User: The target is the regulatory protein Spx from Lactococcus: MVTIITKNSSTSCRSARRWLDNHDIHYEEINISRHPFNLTRDILIQILSLEEEGLSALYGRKKKTDPKYQWLVKSLEELSLESALSFLQNHLELLCTPIIFDEKRVQLGYDSENIRKFIPKEKRRVDARRKMSHLREMELLAG

The starting design is a 65-residue minibinder: NSRVLYIFDLPRGTVQVFLTRGALYAIVRGDNGVSNAYEIELTEDPDEIRRLAEEAHRRFRREHQ

How does it sit on the target?

Model: All structures and binding effects here are computed, not measured, and may be mistaken. The binder presents four strands to the target. Its Gln16, Ile27, Arg29 and Ser35 gather around Ser49 on a target helix, while its Gly33 and Asn36 hydrogen-bond to target Gln46 and Arg41. Binder Ser2, Val4, Ile7 and Phe18 follow the target from Glu52 to Leu55, and binder Arg21 and Tyr25 meet the stretch from Glu78 to Leu81.

User: Which binds more strongly, the S35A variant or the start?

Model: The variant is predicted to be far stronger. On the binder's fourth strand, Ser35 touches target Ile45 and Gln46 and hydrogen-bonds to Ser49. Alanine keeps only the Ile45 contact, which suggests that a small nonpolar group beside that isoleucine is worth more than the hydroxyl's bond. This variant becomes the working design.

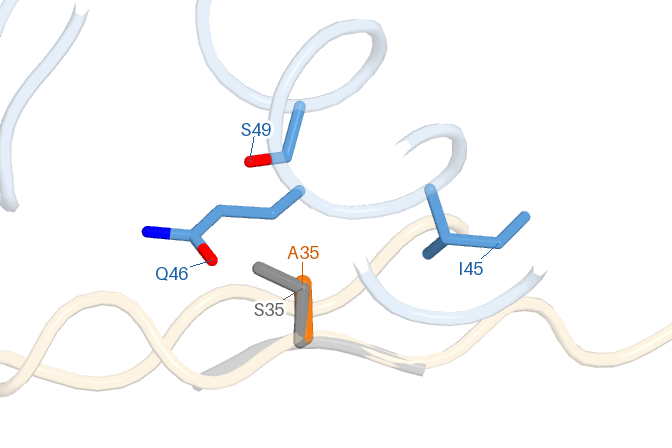
S35A is shown with target Ile45, Gln46 and Ser49, the old side chain in gray, the new in orange and target residues in blue. Each close-up shows one of several predicted models, with close polar atoms joined by dashes; only those that persist from model to model count as bonds in the text.

User: What's the binding verdict on I27W?

Model: Very unfavorable, with much weaker predicted binding. Binder Ile27, on the third strand, rests against target Ser49. With tryptophan, the binder cannot be placed reliably, so crowding against the helix is only a guess. Ile27 stays.

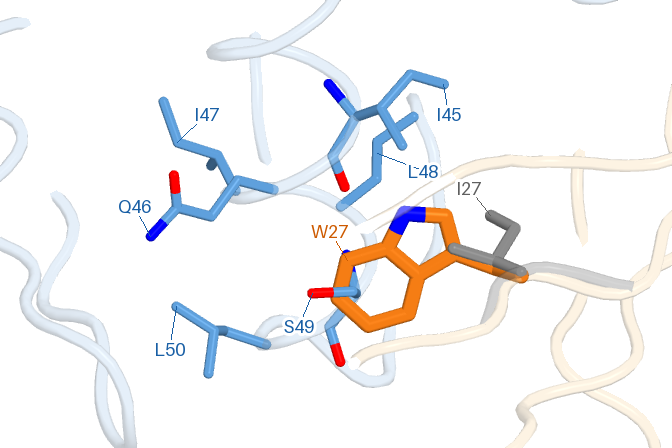
The I27W variant is laid onto the earlier pose, beside target Ile45 through Leu50.

User: Is R21E likely to strengthen binding?

Model: No, it is expected to weaken it greatly. From a binder loop, Arg21 lies against target Glu78 and Leu79 and hydrogen-bonds to the Glu78 backbone. The variant has no trustworthy bound arrangement. Glutamate cannot donate that bond and may be repelled by Glu78. The working design keeps arginine.

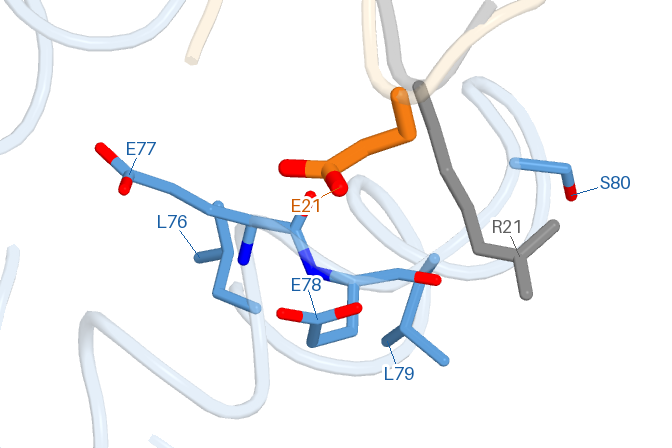
The R21E variant is laid onto the earlier pose, near target Glu77, Glu78 and Leu79.

User: How does Y25V affect the bound state?

Model: The modelled bound state is destabilised. In the working design, third-strand Tyr25 both touches target Leu81 and hydrogen-bonds to its backbone. Valine still touches it but has no hydroxyl, and the missing bond probably outweighs a new contact between binder Gln16 and target Ser49. Tyr25 remains.

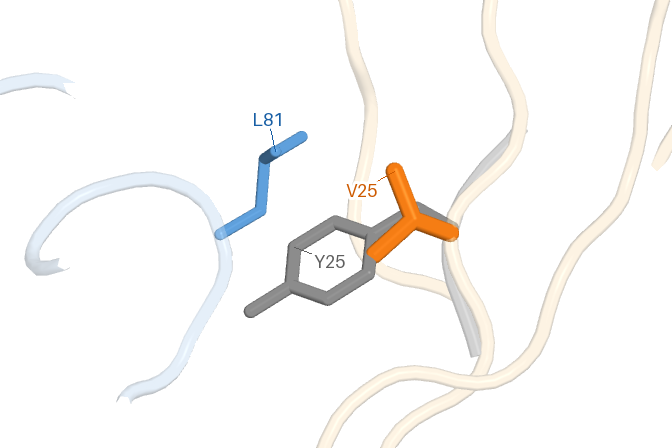
Y25V is shown by target Leu81, with the old binder laid onto the new pose.

User: How does binding shift, if at all, with I27T?

Model: Predicted binding shifts sharply downward. Where binder Ile27 sits against target Ser49, threonine gives no dependable placement to compare. It keeps the branched shape but is smaller and more polar, so the site may need nonpolar bulk. The swap is dropped.

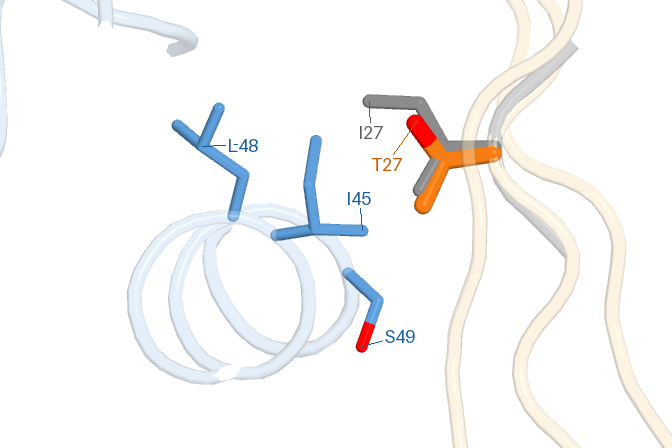
The I27T variant is laid onto the earlier pose, with target Ile45, Leu48 and Ser49.

User: Would you expect Q16L to destabilise the complex?

Model: No, the complex is predicted to be stabilised. In the working design, second-strand Gln16 hydrogen-bonds to the backbone of target Leu48 and Glu51. Leucine gives that up and settles against target Ser49. Polar groups must shed water to bond at an interface, so a snug nonpolar contact may be the better trade here. Q16L joins S35A in the working design.

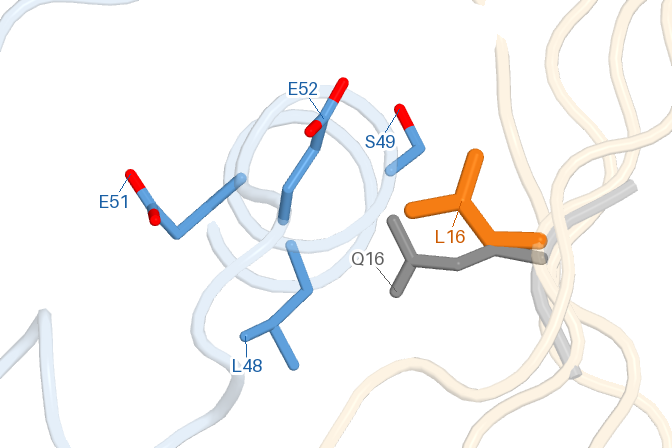
Q16L is shown with target Leu48, Ser49, Glu51 and Glu52.

User: Rank V4R against the working design: which binds more strongly?

Model: The working design does, by prediction. Binder Val4, on the first strand, touches Glu52 in a target loop, and arginine adds a salt bridge to it. However, binder Ile7 loses target Glu52, binder Phe18 loses target Leu55, and binder Arg21 loses its bond to target Glu78. The charge pair seemingly costs more than it returns, so Val4 stays.

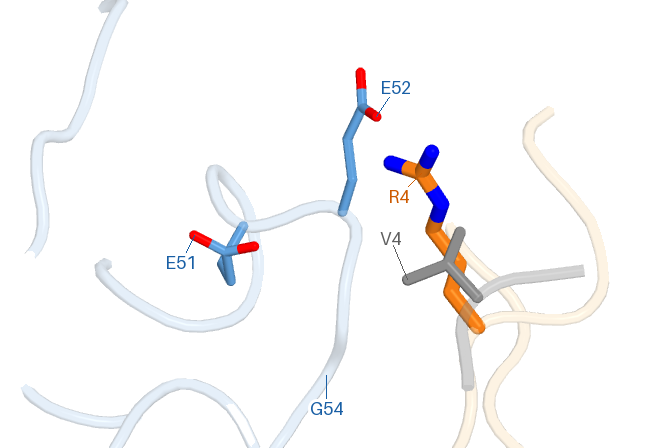
V4R is shown with target Glu51, Glu52 and Gly54.

User: What's the verdict on V4H?

Model: Unfavorable: computed binding is weaker. Histidine gives up valine's contact with target Glu52 and finds no lasting partner. Binder Ile27 gains target Leu48, but binder Ser2 loses its bond to target Leu55, and binder Phe18 leaves target Gly54 and Leu55. Both swaps here suggest that compact valine lets other residues seat well, and it is kept.

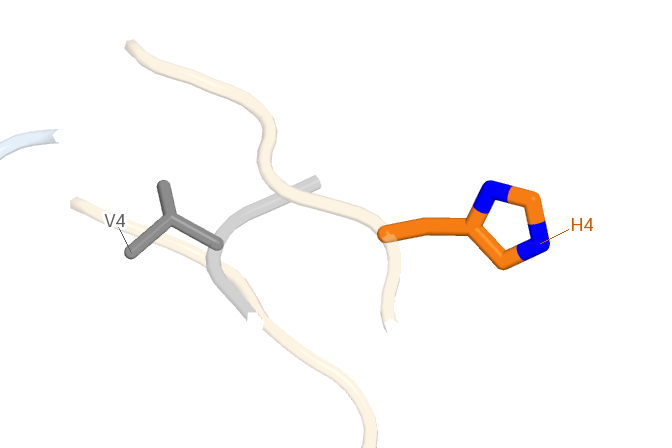
V4H is shown with the old binder laid onto the new pose and no target residue near enough to draw.

User: Is N1W likely to strengthen binding?

Model: No, it is predicted to be about neutral. At the binder's tip, Asn1 only grazes target Lys64 and Glu77. Tryptophan lies against target Leu55, Glu77, Leu81 and Ala84 and hydrogen-bonds to the Leu79 backbone. Binder Arg3, Val4 and Phe18 also gain contacts, yet Ser2 loses its bond to target Leu55, and Phe18 leaves target Gly54 and Leu55. The gains and losses may cancel, and Asn1 stays.

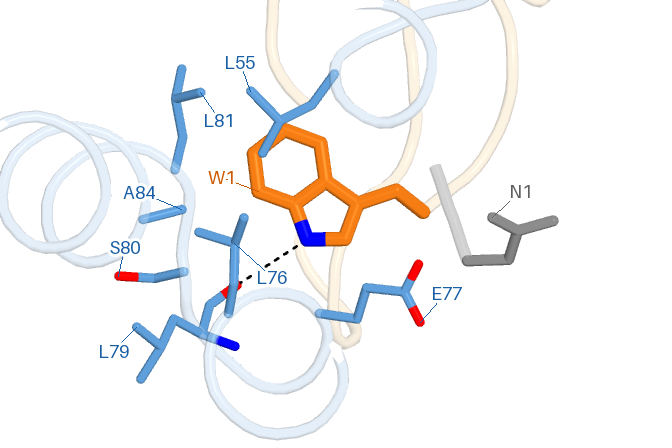
N1W is shown with target residues including Leu55, Glu77, Leu79, Leu81 and Ala84.

User: How would you characterise the impact of T20Q on the bound state?

Model: The modelled bound state is stabilised. On the binder's second strand, Thr20 touches only target Leu81. The longer glutamine keeps that contact, adds target Ser80 and hydrogen-bonds to the Leu79 backbone, while binder Phe18 also reaches Leu81. An amide that can reach this loop's backbone plausibly explains the gain. T20Q is carried forward.

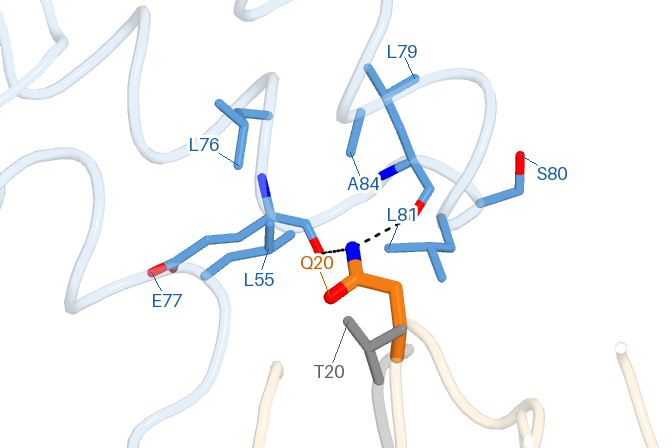
T20Q is shown with target residues including Leu79, Ser80 and Leu81.

User: Does binding shift with R29K?

Model: It shifts far downward in the prediction. Arg29, on the binder's third strand, hydrogen-bonds to both the backbone and side chain of target Ser49. Lysine keeps arginine's contact with target Ser49 and Leu50 but bonds to the Glu103 backbone instead. Since the charge is unchanged, arginine's forked set of hydrogen-bond donors is probably what matters. Arg29 stays.

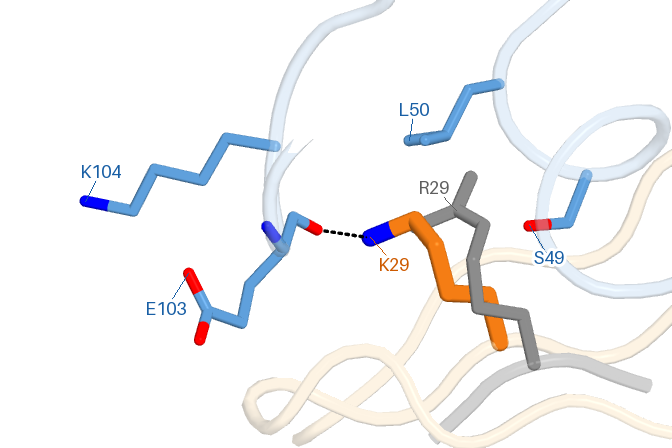
R29K is shown with target Ser49, Leu50, Glu103 and Lys104.

User: Would you expect S2M to destabilise the complex?

Model: Yes, a less stable complex is expected. Ser2, in a binder loop, touches target Leu55 and hydrogen-bonds to its backbone, whereas methionine only touches it. Binder Val4 and Ile27 gain contacts while Phe18 and Gln20 lose some, so the missing hydroxyl is a likely cause but perhaps not the only one. Serine is retained.

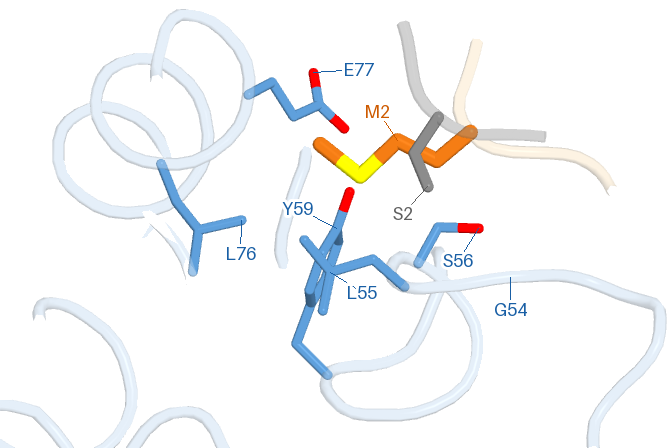
S2M is shown with target residues including Gly54, Leu55 and Ser56.

User: Which binds more strongly, I27L or the working design?

Model: The working design is predicted to bind more strongly. Leucine moves this binder position's contact from target Ser49 to Leu48. It matches isoleucine in size and greasiness, so together with tryptophan and threonine it suggests that shape matters as well. Ile27 stays.

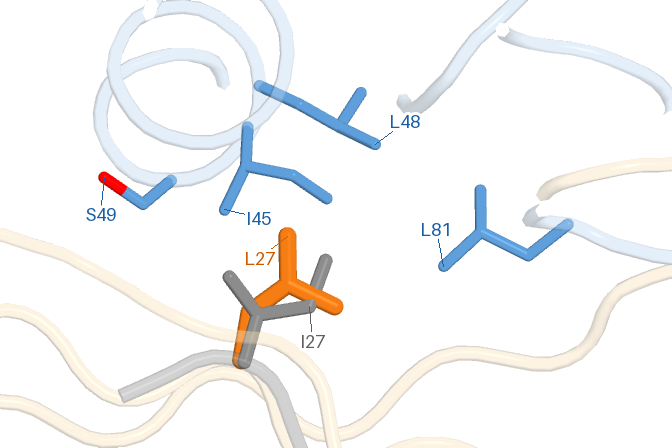
I27L is shown with target Ile45, Leu48, Ser49 and Leu81.

User: What's the binding verdict on Q20I?

Model: Unfavorable, with weaker predicted binding. Isoleucine touches target Leu81 but lacks glutamine's contact with Ser80 and its bond to the Leu79 backbone, and binder Phe18 loses target Leu81. This resembles the arrangement with threonine, supporting a role for the amide. Gln20 is kept.

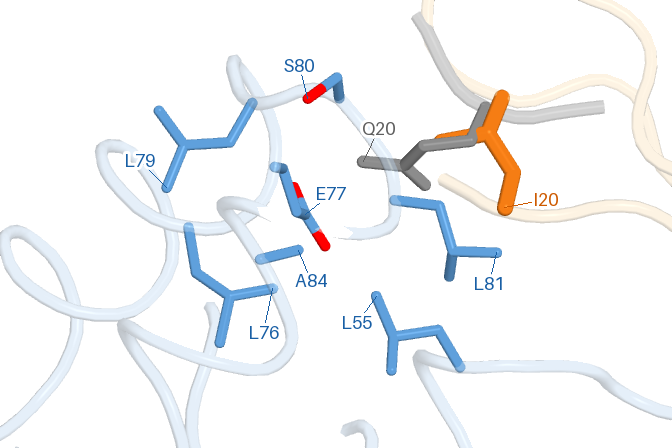
Q20I is shown with target residues including Leu79, Ser80 and Leu81.

User: Is Q20F likely to strengthen binding?

Model: No, computed binding is much weaker. The ring meets target Leu55 and Ala84 as well as Ser80 and Leu81, but cannot make glutamine's bond to Leu79. Binder Phe18 also loses target Gly54, and binder Arg29 loses its bond to the target Ser49 side chain. The bulk may be nudging the binder out of position. The swap is dropped.

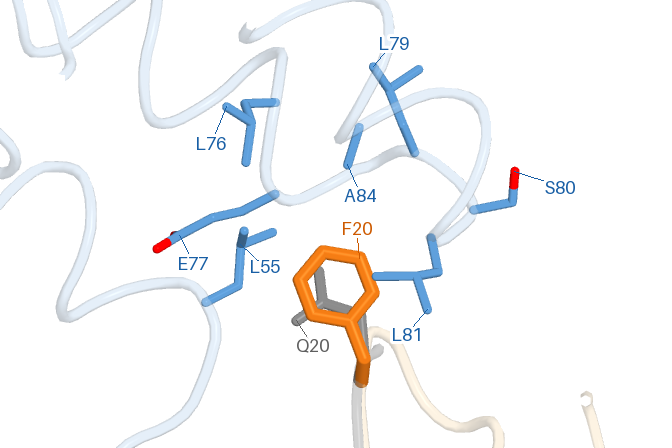
Q20F is shown near target Leu55, Ser80, Leu81 and Ala84, with the old binder laid onto the new pose.

User: What does G33L do to the bound state?

Model: It is predicted to destabilise it. Gly33, on the binder's fourth strand, bonds through its backbone to target Gln46. Leucine preserves that bond and adds contact with target Phe101, Asp102 and Glu103, while binder Ala35 gains Gln46. These contacts don't explain the decline, though the backbone may prefer a shape that glycine adopts more easily. Gly33 stays.

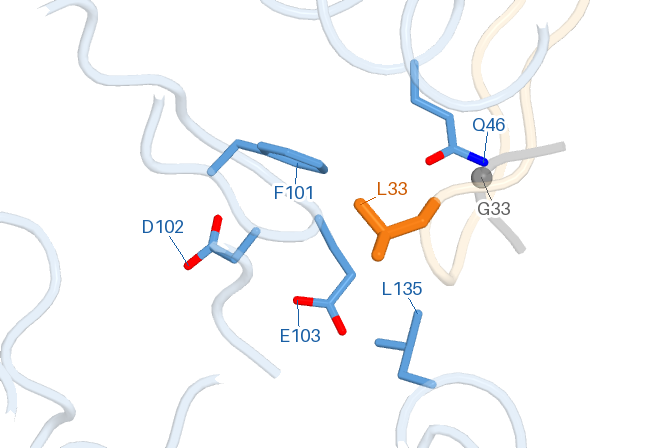
G33L is shown with target Gln46, Phe101, Asp102, Glu103 and Leu135.

User: Which design ranks best overall?

Model: The S35A/Q16L/T20Q variant, which has a confidently modelled interface and is predicted to bind far more strongly than the start: NSRVLYIFDLPRGTVLVFLQRGALYAIVRGDNGVANAYEIELTEDPDEIRRLAEEAHRRFRREHQ

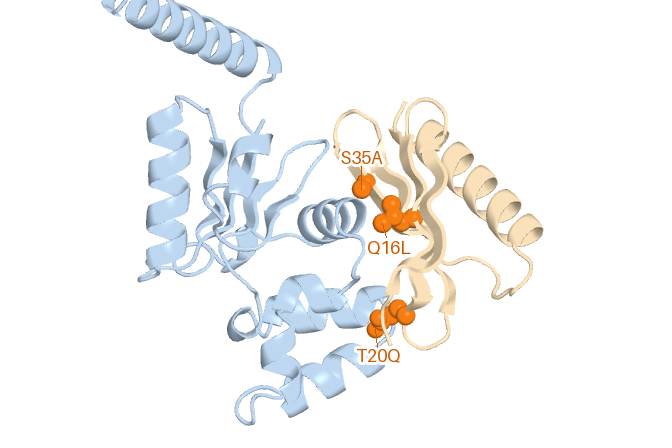
The whole final complex shows the target in pale blue and the binder in pale orange, with side chains that differ from the start as orange spheres.

User: What does this target want from a binder?

Model: Along the target helix bearing Ile45 and Ser49, the predictions favor well-fitted nonpolar side chains at binder Ala35, Leu16 and Ile27, with Arg29 hydrogen-bonding to target Ser49 and glycine kept at binder position 33. From target Glu78 to Leu81, they favor side chains that bond to the backbone, namely binder Gln20, Arg21 and Tyr25. Near target Glu52 to Leu55, they favor the binder's small Ser2 and Val4. Binder Ile7, Phe18 and Asn36 also make contact, but no variant tests them.

The predictions most strongly disfavor tryptophan or threonine at binder position 27, glutamate at 21, lysine at 29 and phenylalanine at 20. They also give no reward for an extra salt bridge or a broader contact that comes at the expense of existing hydrogen bonds.